The target is the HTH-type transcriptional regulator CynR from Silicimonas sp., possibly a single domain of it.

Target sequence: MNPLTMKHLRYFEALARLGHFGRAAEDCAITQPALSMQIRELEEIVGAPLVERAARQIRLTALGEDFAARARDPARGRRAG

Starting antibody Fv, with its heavy (H:) and light (L:) chains each numbered sequentially: VH: QVQLVQSGAEVKKPGASVKVSCKASGYTFTDYYMHWVRQAPGQGLEYMGWIYPEDGETNYAQKFQGRVTMTRDTSISTVYMEVRRLRSDDTAVYYCATKLRNTSVWGQGTLVTVSS VL: DIVMTQSPSSLSASVGDRVTITCRASQNIYGVLHWYQHEPGKAPKLLIYAASKLGGGVTSRFSGSGSGTDFTLTISTLQPEDFATYYCLQQYLNSGTFGGGTKVDIK

Modelled complex:
């Protein structure tokens, strides 16, 4: 089990912002299968889904929406109590 | 079969540095983060930081920023952890550890004693 | 900056008892919390990862629950081999903090 890292946040932020695995993977300069694996690893690390797999378009879970906001500004997480 | 073997105990004076090695075997060294944890006498576990052996990226707990350096040599599947400007309260057993999928593997520990 | 408050610091219980240990994080760490068992003279052992997932080779008497800031380790039926100190570890976002530990003494 890898630690939760800034790389996971970067990849998830790209997915949340672009709404497309293919576009997010291109933005991150990795393959789409690699991005998908990283998102699944992130969900394993946080212990819950962040992306709704059944939706035809990318939709975030409620937890995923919260996580996306955190990923855009990770410094705020250090300040929040 | 997975094993982490650390270098032996060390005795140092305040102000010196110590470098502990951790040799990995039985798994793909570059695929897993290596963590460092210490335990001072009579105290709990204290997290120090990690290194990712594939690219050498590191992250240190705030308490250790500026005093700790972690490096690796992928040719011999070994990580190193150095603590500089040692103080008496750095006396502890130092562990390397890795988390495989659903288990953890720890080195045997390295006692570092800092005394005048 | 993430502080982990673990309680109790120690407890005594009988074989067969249900034991509950808690950790509270100073900020939302989602489910990025692990539980370790540490016996004197042995390496720490992973019991629970990602708040609730059972570690490999770990007896199902151990379970974990919680998310966000409040987490619980439960030992359903305490056994003599469960005499140890237990630690939570958070590893959210390039961070790592152990709780202060809970020493479990078996009577």
């Amino acid at each position: 089990m890898n630690p939760l890292t800034m790389k996971h946040l970067r990849y998830f932020e790209a997915l949340a912002r672009l709404g497309h695995f293919g576009r997010a993977a291109e933005d991150c300069a990795i393959t789409q299968p690699a991005l998908s694996m990283q998102i699944r690893e992130l969900e394993e690390i946080v212990g819950a889904p962040l992306v709704e797999r059944a939706a035809r378009q990318i939709r975030l879970t409620a937890l995923g929406e919260d996580f996306a906001a955190r990923a855009r500004d990770p410094a705020r997480g250090r300040r929040a109590g | 079969q997975v094993q982490l073997v650390q270098s032996g105990a060390e005795v140092k004076k305040p102000g010196a540095s110590v470098k502990v090695s951790c040799k990995a075997s039985g798994y793909t060294f570059t695929d897993y983060y290596m963590h460092w944890v210490r335990q001072a006498p009579g105290q709990g576990l204290e997290y120090m930081g990690w290194i990712y052996p594939e690219d050498g990226e590191t992250n240190y707990a705030q308490k250790f920023q500026g005093r700790v350096t972690m490096t690796r040599d992928t040719s011999i599947s070994t990580v190193y952890m150095e603590v500089r400007r040692l103080r008496s309260d750095d006396t502890a057993v130092y562990y390397c550890a890795t988390k495989l999928r659903n288990t953890s593997v720890w080195g045997q520990g390295t006692l570092v004693t800092v005394s005048s | 900056d993430i502080v982990m408050t673990q309680s109790p610091s120690s407890l005594s219980a009988s074989v067969g008892d249900r034991v509950t240990i808690t950790c509270r994080a100073s900020q939302n760490i989602y489910g990025v919390l692990h539980w370790y068992q540490h016996e004197p003279g042995k390496a720490p052992k992973l019991l629970i990862y990602a708040a609730s997932k059972l570690g490999g080779g770990v007896t199902s008497r151990f379970s974990g629950s919680g998310s966000g800031t409040d987490f619980t380790l439960t030992i359903s039926t305490l056994q003599p081999e469960d005499f140890a100190t237990y630690y939570c570890l958070q590893q959210y976002l390039n961070s790592g903090t152990f709780g202060g530990g809970t020493k479990v003494d078996i009577k």

All structures and effects described here are predicted, and none rests on a binding measurement.

## Step 1: H:Arg101

With leucine in place of H:Arg101, the antibody ranks far lower than the starting design, which remains the working design. The arginine, in CDR-H3, has no consistent contact with the target, yet the variant cannot be placed with confidence. The contacts do not explain this loss, although an effect on the loop's shape is possible.

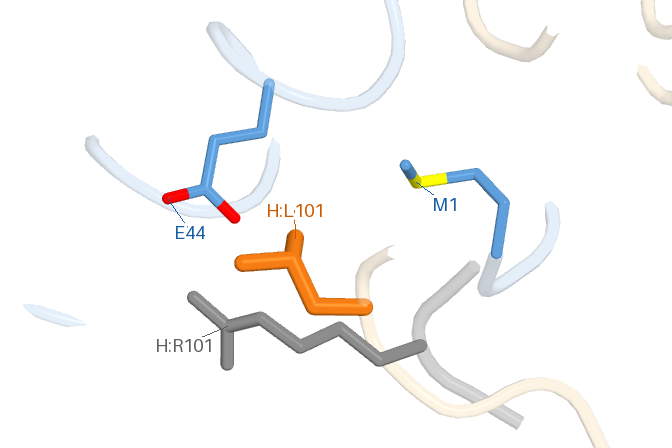
Leucine in place of H:Arg101 near target Met1 and Glu44, with the old side chain gray, the new one orange and the target's residues blue. Dashes in these pictures mark polar contacts in a single prediction; the text follows the consensus of the predictions, so the two can differ.

## Step 2: L:Val32

Methionine in place of L:Val32 is expected to give a much weaker binder and is not kept. This CDR-L1 valine sits against a hydrophobic patch formed by target Leu4, Ile45 and Val46. Methionine is also nonpolar, but it yields no reliable complex, which suggests that the space suits a short, branched side chain better than a long one.

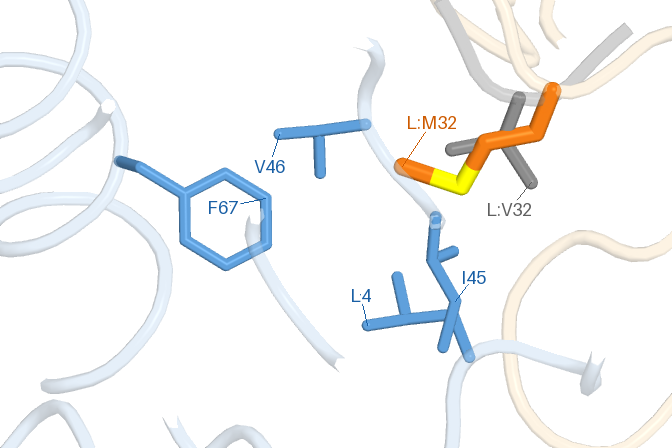
Methionine in place of L:Val32, with target Leu4, Ile45, Val46 and Phe67.

## Step 3: H:Tyr33 and L:Tyr49

Glutamine in place of H:Tyr33, together with glycine in place of L:Tyr49, is computed to be highly unfavorable, and both are dropped. The CDR-H1 tyrosine rests on target Pro3 and Thr5, while the framework tyrosine only grazes target Glu44. With both rings gone, the binding mode becomes uncertain. Aromatic rings pack well against proline, so the heavy-chain mutation is a plausible cause, but this step cannot separate the two.

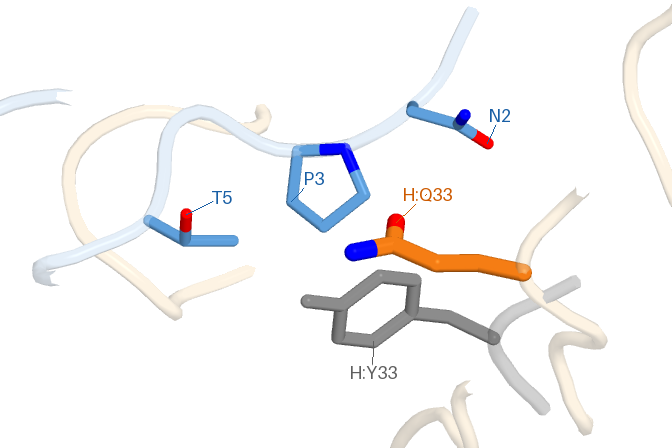
Glutamine in place of H:Tyr33, with target Asn2, Pro3 and Thr5.

## Step 4: L:Ala50

Placing methionine at L:Ala50 makes a far poorer predicted binder, so alanine stays. In CDR-L2, the alanine lightly brushes target Glu44, Ile45 and Gly47, where a helix ends. No dependable arrangement emerges for the variant. The light contact may reflect a narrow gap with no room for a longer side chain.

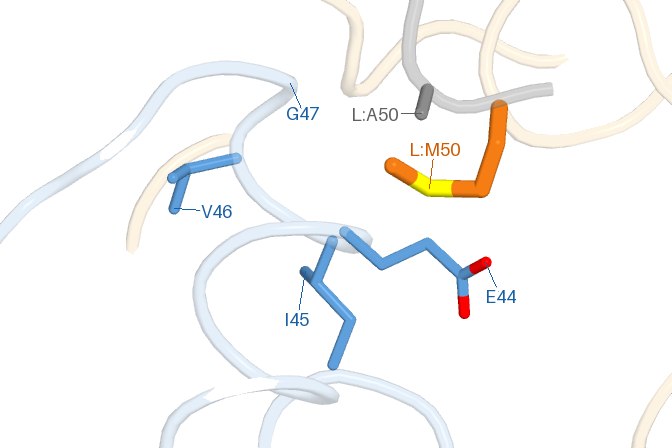
Methionine in place of L:Ala50, with target Glu44, Ile45, Val46 and Gly47.

## Step 5: L:Tyr92

Lysine in place of L:Tyr92 is expected to hurt greatly and is set aside. The CDR-L3 tyrosine lies against target Leu4, and without it the complex is not confidently modelled. A flexible, charged side chain is probably a poor substitute for a broad ring over this nonpolar surface.

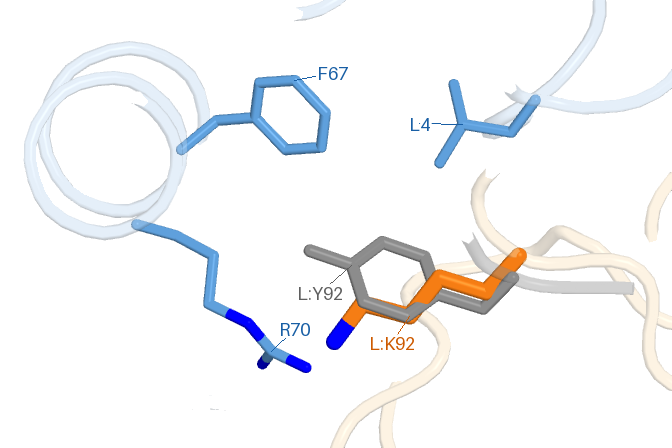
Lysine in place of L:Tyr92, overlaid on the earlier design's pose, with target Leu4, Phe67 and Arg70.

## Step 6: L:Gln27

With histidine in place of L:Gln27, the design ranks about level, and the working design is unchanged. The CDR-L1 glutamine only skims target Gly77 and Arg78, and histidine makes no lasting contact. Elsewhere, L:Leu93 gains packing on target Leu4, while L:Lys53 loses its salt bridge to target Glu44. Position 27 appears peripheral to the interface.

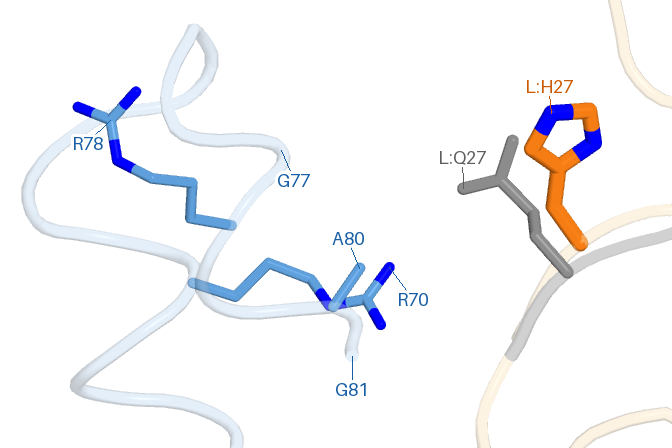
Histidine in place of L:Gln27, with target Arg70, Gly77, Arg78, Ala80 and Gly81.

## Step 7: H:Tyr33

Asparagine in place of H:Tyr33 is computed to be strongly unfavorable and is discarded. The tyrosine's packing on target Pro3 and Thr5 gives way to an uncertain complex. Because this mutation is made alone, it shows that the position matters in its own right. A small amide presumably cannot supply the flat surface that a ring offers the proline.

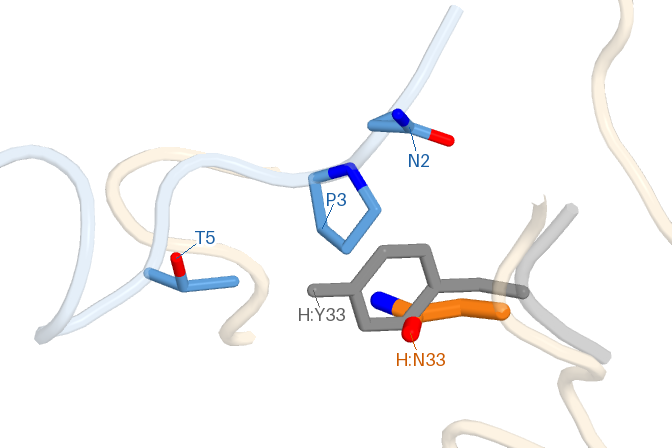
Asparagine in place of H:Tyr33, overlaid on the earlier design's pose, with target Asn2, Pro3 and Thr5.

## Step 8: H:Trp50

The variant with leucine in place of H:Trp50 ranks much lower, and tryptophan is retained. This CDR-H2 residue joins H:Tyr33 in covering target Pro3 and Thr5. The leucine variant has no well-defined position on the target, so hydrophobicity alone seems insufficient; the breadth of the indole ring probably matters.

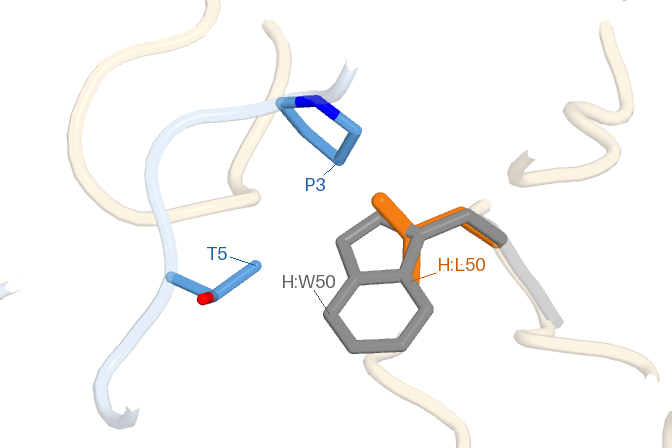
Leucine in place of H:Trp50, overlaid on the earlier design's pose, with target Pro3 and Thr5.

## Step 9: L:Gly31

Lysine in place of L:Gly31 gives a poorer predicted binder and is not adopted. The glycine forms a main-chain hydrogen bond with the backbone of target Val46, whereas the variant is not reliably placed. Having no side chain, glycine may let CDR-L1 approach more closely, or bend more freely, than lysine allows.

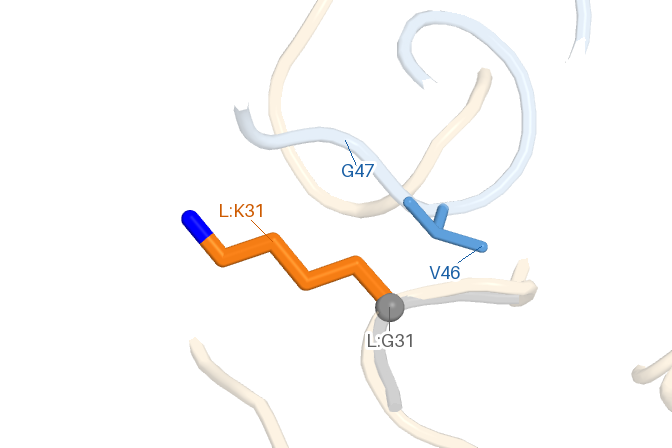
Lysine in place of L:Gly31, with target Val46 and Gly47.

## Step 10: H:Tyr33 and H:Arg101

Histidine in place of H:Tyr33 and methionine in place of H:Arg101 are together computed to be roughly neutral, and neither is carried forward. Histidine gives up the tyrosine's contact with target Thr5 but still packs on Pro3, and it adds packing and hydrogen bonds to target Asn2. Methionine just reaches target Met1, and L:Leu93 gains contact with target Leu4.

Although the individual effects are unresolved, the result fits a preference for an aromatic ring at position 33. It also shows that H:Arg101 can be replaced in this setting, so lost charge is a doubtful explanation for step 1.

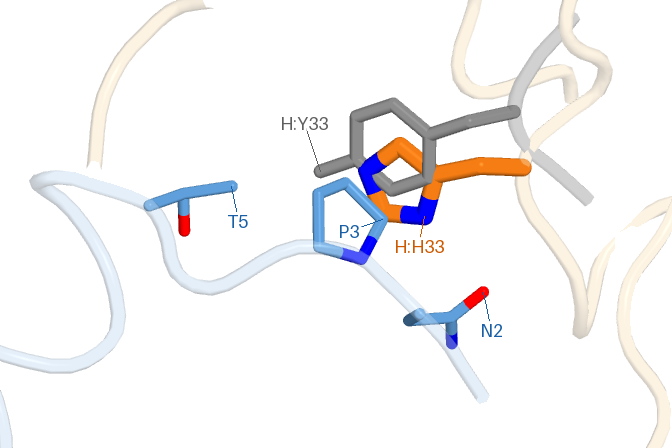
Histidine in place of H:Tyr33, with target Asn2, Pro3 and Thr5.

## Step 11: L:His34

Phenylalanine in place of L:His34 is expected to give a stronger binder, and this variant becomes the working design. The CDR-L1 histidine has no regular target contact, but phenylalanine packs against target Met1. A nonpolar ring suits methionine's sulfur-containing side chain, which probably explains the gain.

L:Leu93 also picks up target Leu4. The improvement comes despite the loss of H:His35 packing on target Pro3, the L:Lys53 salt bridge to target Glu44, and a backbone hydrogen bond between L:Asn94 and target Leu4.

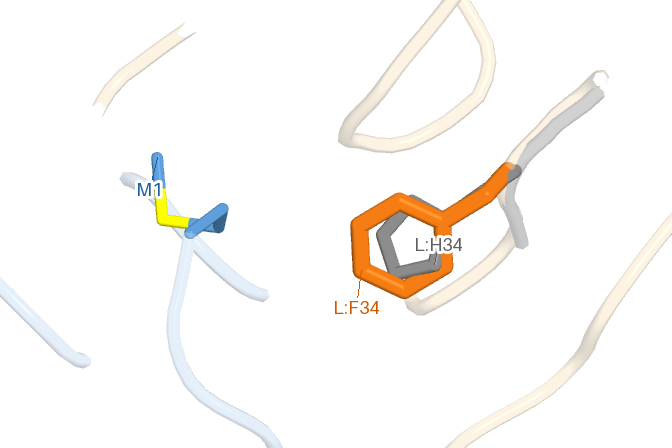
Phenylalanine in place of L:His34, with target Met1.

## Step 12: L:Gly31 and L:Leu93

Combining lysine in place of L:Gly31 with phenylalanine in place of L:Leu93 is expected to hurt severely, and the pair is rejected. In the working design, the glycine lies just within reach of target Ile45 and Val46. The CDR-L3 leucine packs against target Leu4, Thr5, Met6 and Leu9 and shares a backbone hydrogen bond with Leu4. The variant yields no trustworthy complex. Phenylalanine may crowd this patch, but the lysine is already unfavorable alone, so the ring's share is unknown.

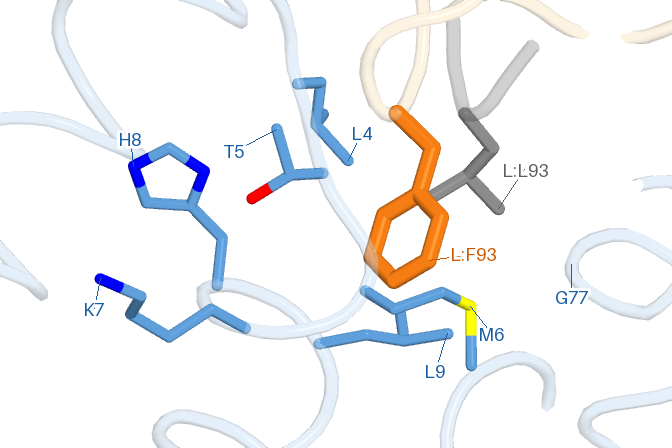
Phenylalanine in place of L:Leu93, overlaid on the earlier design's pose, with target residues Leu4 through Leu9 and Gly77.

## Step 13: L:Tyr30

With tryptophan in place of L:Tyr30, the antibody ranks lower, so tyrosine stays. The CDR-L1 tyrosine lies along a target helix, packing on Leu63, Asp66, Phe67 and Arg70 and hydrogen bonding to Asp66 and Arg70. Tryptophan keeps the packing except at Asp66 but loses the hydrogen bonds, and L:Asn28 no longer contacts target Arg70. This partly nonpolar, partly charged surface seems to favor a ring tipped with a hydroxyl.

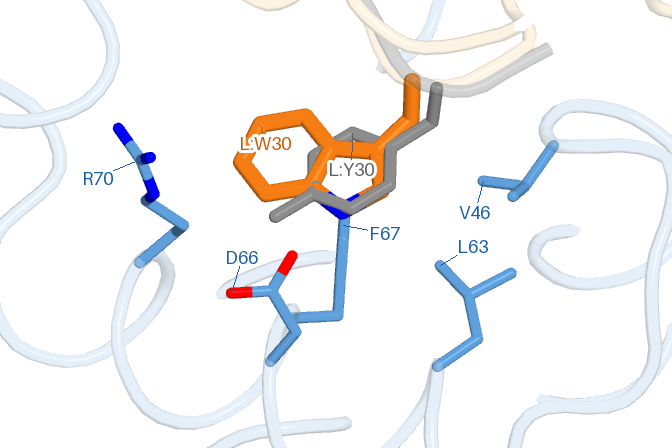
Tryptophan in place of L:Tyr30, with target Val46, Leu63, Asp66, Phe67 and Arg70.

## Step 14: H:Lys99

Glutamine in place of H:Lys99 is computed to be favorable and enters the working design. Both residues pack on target Met1 from CDR-H3, but lysine hydrogen bonds to its backbone through the main chain, while glutamine uses its side chain. H:His35 gains packing and a hydrogen bond to the Met1 backbone, and H:Tyr47 also packs on Met1. In exchange, H:Leu100 and L:Tyr49 lose their contacts with Met1, and H:Tyr33 loses its packing on target Asn2.

The methionine appears to settle further between the two variable domains. A neutral amide may suit this enclosed site better than a positive charge, particularly beside the target's amino terminus.

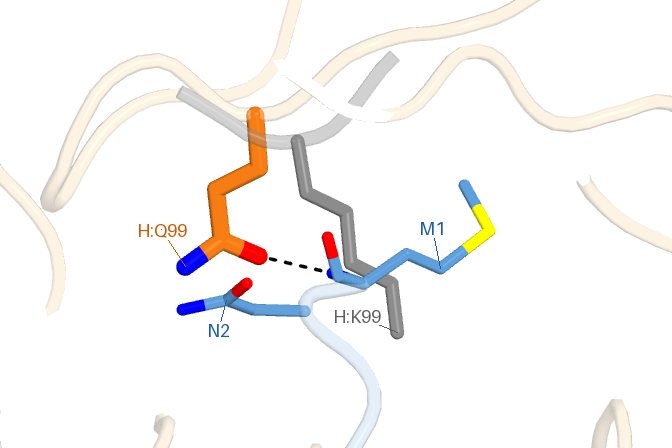
Glutamine in place of H:Lys99, with target Met1 and Asn2.

## Step 15: H:Gln99 and L:Gln91

Aspartate in place of both H:Gln99 and L:Gln91 produces a much poorer predicted binder, and the glutamines remain. H:Gln99 holds target Met1 as just described. L:Gln91, in CDR-L3, packs on target Met1 and Pro3 and hydrogen bonds to the backbones of Asn2 and Leu4. With the aspartates, the binding mode is unresolved. They are shorter, lack side-chain hydrogen bond donors and would be costly to bury, although neither can be singled out as the cause.

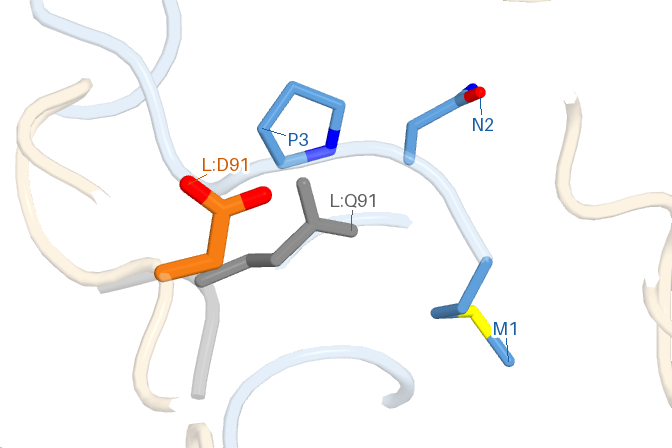
Aspartate in place of L:Gln91, with target Met1, Asn2 and Pro3.

## Step 16: H:Leu100 and L:Leu89

Isoleucine in place of H:Leu100, with phenylalanine in place of L:Leu89, is expected to help, and both pass into the working design. Neither side chain at heavy position 100 makes a persistent target contact. At light position 89, in CDR-L3, phenylalanine packs on target Met1 as leucine does. L:Lys53 gains contact with target Gly47, while L:Gln91 ceases to pack on Met1. The larger ring may line the methionine pocket more fully, but an indirect contribution from isoleucine cannot be excluded.

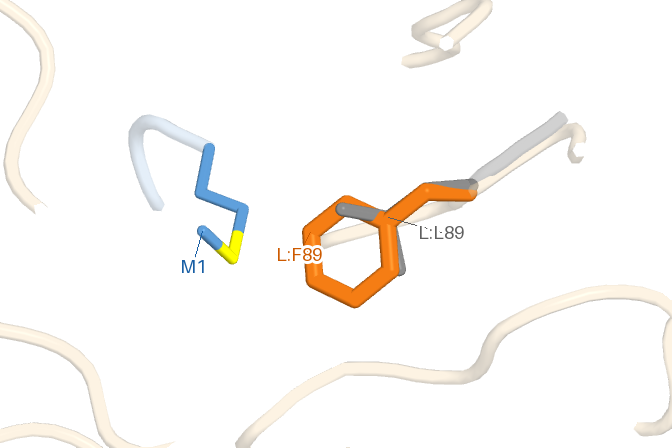
Phenylalanine in place of L:Leu89, with target Met1.

## Step 17: L:Phe34

Tyrosine in place of L:Phe34 ranks about the same, and phenylalanine is kept. Both rings pack on target Met1 and Asn2, and tyrosine adds a hydrogen bond to the Asn2 backbone. That bond may only repay the cost of removing the hydroxyl from water, leaving the six-membered ring as the useful feature.

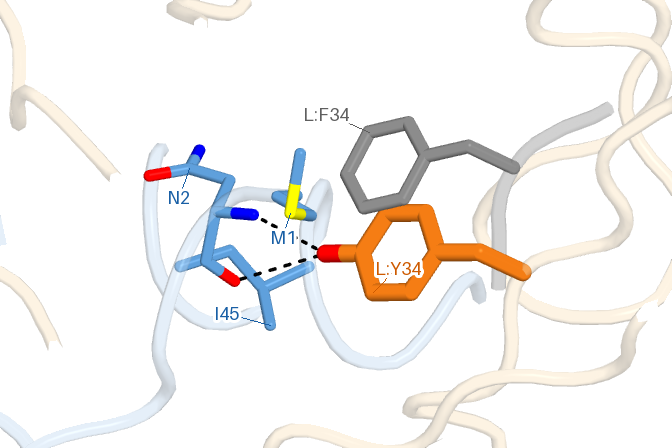
Tyrosine in place of L:Phe34, with target Met1, Asn2 and Ile45.

## The final design and the target's preferences

The best design is that of step 16, which carries H:Gln99, H:Ile100, L:Phe34 and L:Phe89. It ranks far higher than the starting design, and its interface is predicted with confidence.

Final sequence: VH: QVQLVQSGAEVKKPGASVKVSCKASGYTFTDYYMHWVRQAPGQGLEYMGWIYPEDGETNYAQKFQGRVTMTRDTSISTVYMEVRRLRSDDTAVYYCATQIRNTSVWGQGTLVTVSS VL: DIVMTQSPSSLSASVGDRVTITCRASQNIYGVLFWYQHEPGKAPKLLIYAASKLGGGVTSRFSGSGSGTDFTLTISTLQPEDFATYYCFQQYLNSGTFGGGTKVDIK

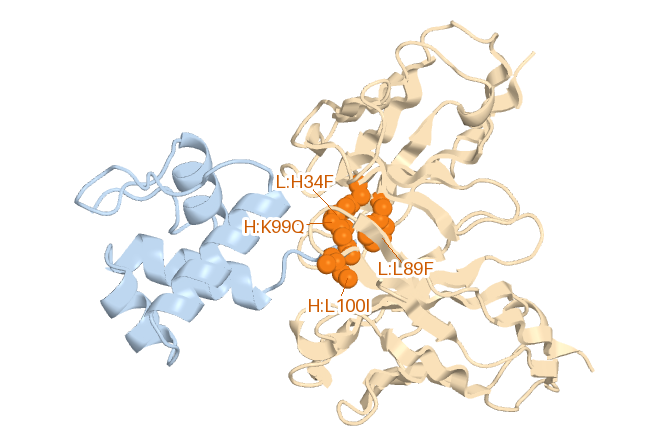
The whole final complex, with the target pale blue, the binder pale orange and the side chains that differ from the start as orange spheres.

The predictions favor a binder that encloses the target's amino-terminal loop, above all Met1. Its pocket is lined by L:Phe34 and L:Phe89 and by the framework residues H:Val37, H:Tyr47, H:Trp106 and L:Tyr36, while H:Gln99, H:His35 and L:Tyr36 hydrogen bond to its backbone. Phenylalanine or tyrosine suits light position 34, and glutamine is preferred to lysine at heavy position 99.

Further along the loop, target Pro3 favors aromatic rings at heavy positions 33 and 50. L:Gln91 and L:Leu93 hold the target's backbone, while L:Tyr92 and the compact L:Val32 cover target Leu4. Beyond the loop, L:Tyr30 supplies both packing and hydrogen bonds to the helix bearing target Asp66 and Arg70, and L:Tyr49 and L:Lys53 engage target Glu44.

The predictions disfavor long side chains at light positions 31, 32 and 50, near target Ile45 and Val46, and tryptophan at light position 30. They also argue against leucine at heavy position 101, paired aspartates around target Met1, and nonaromatic replacements for the rings that cover target Pro3 and Leu4.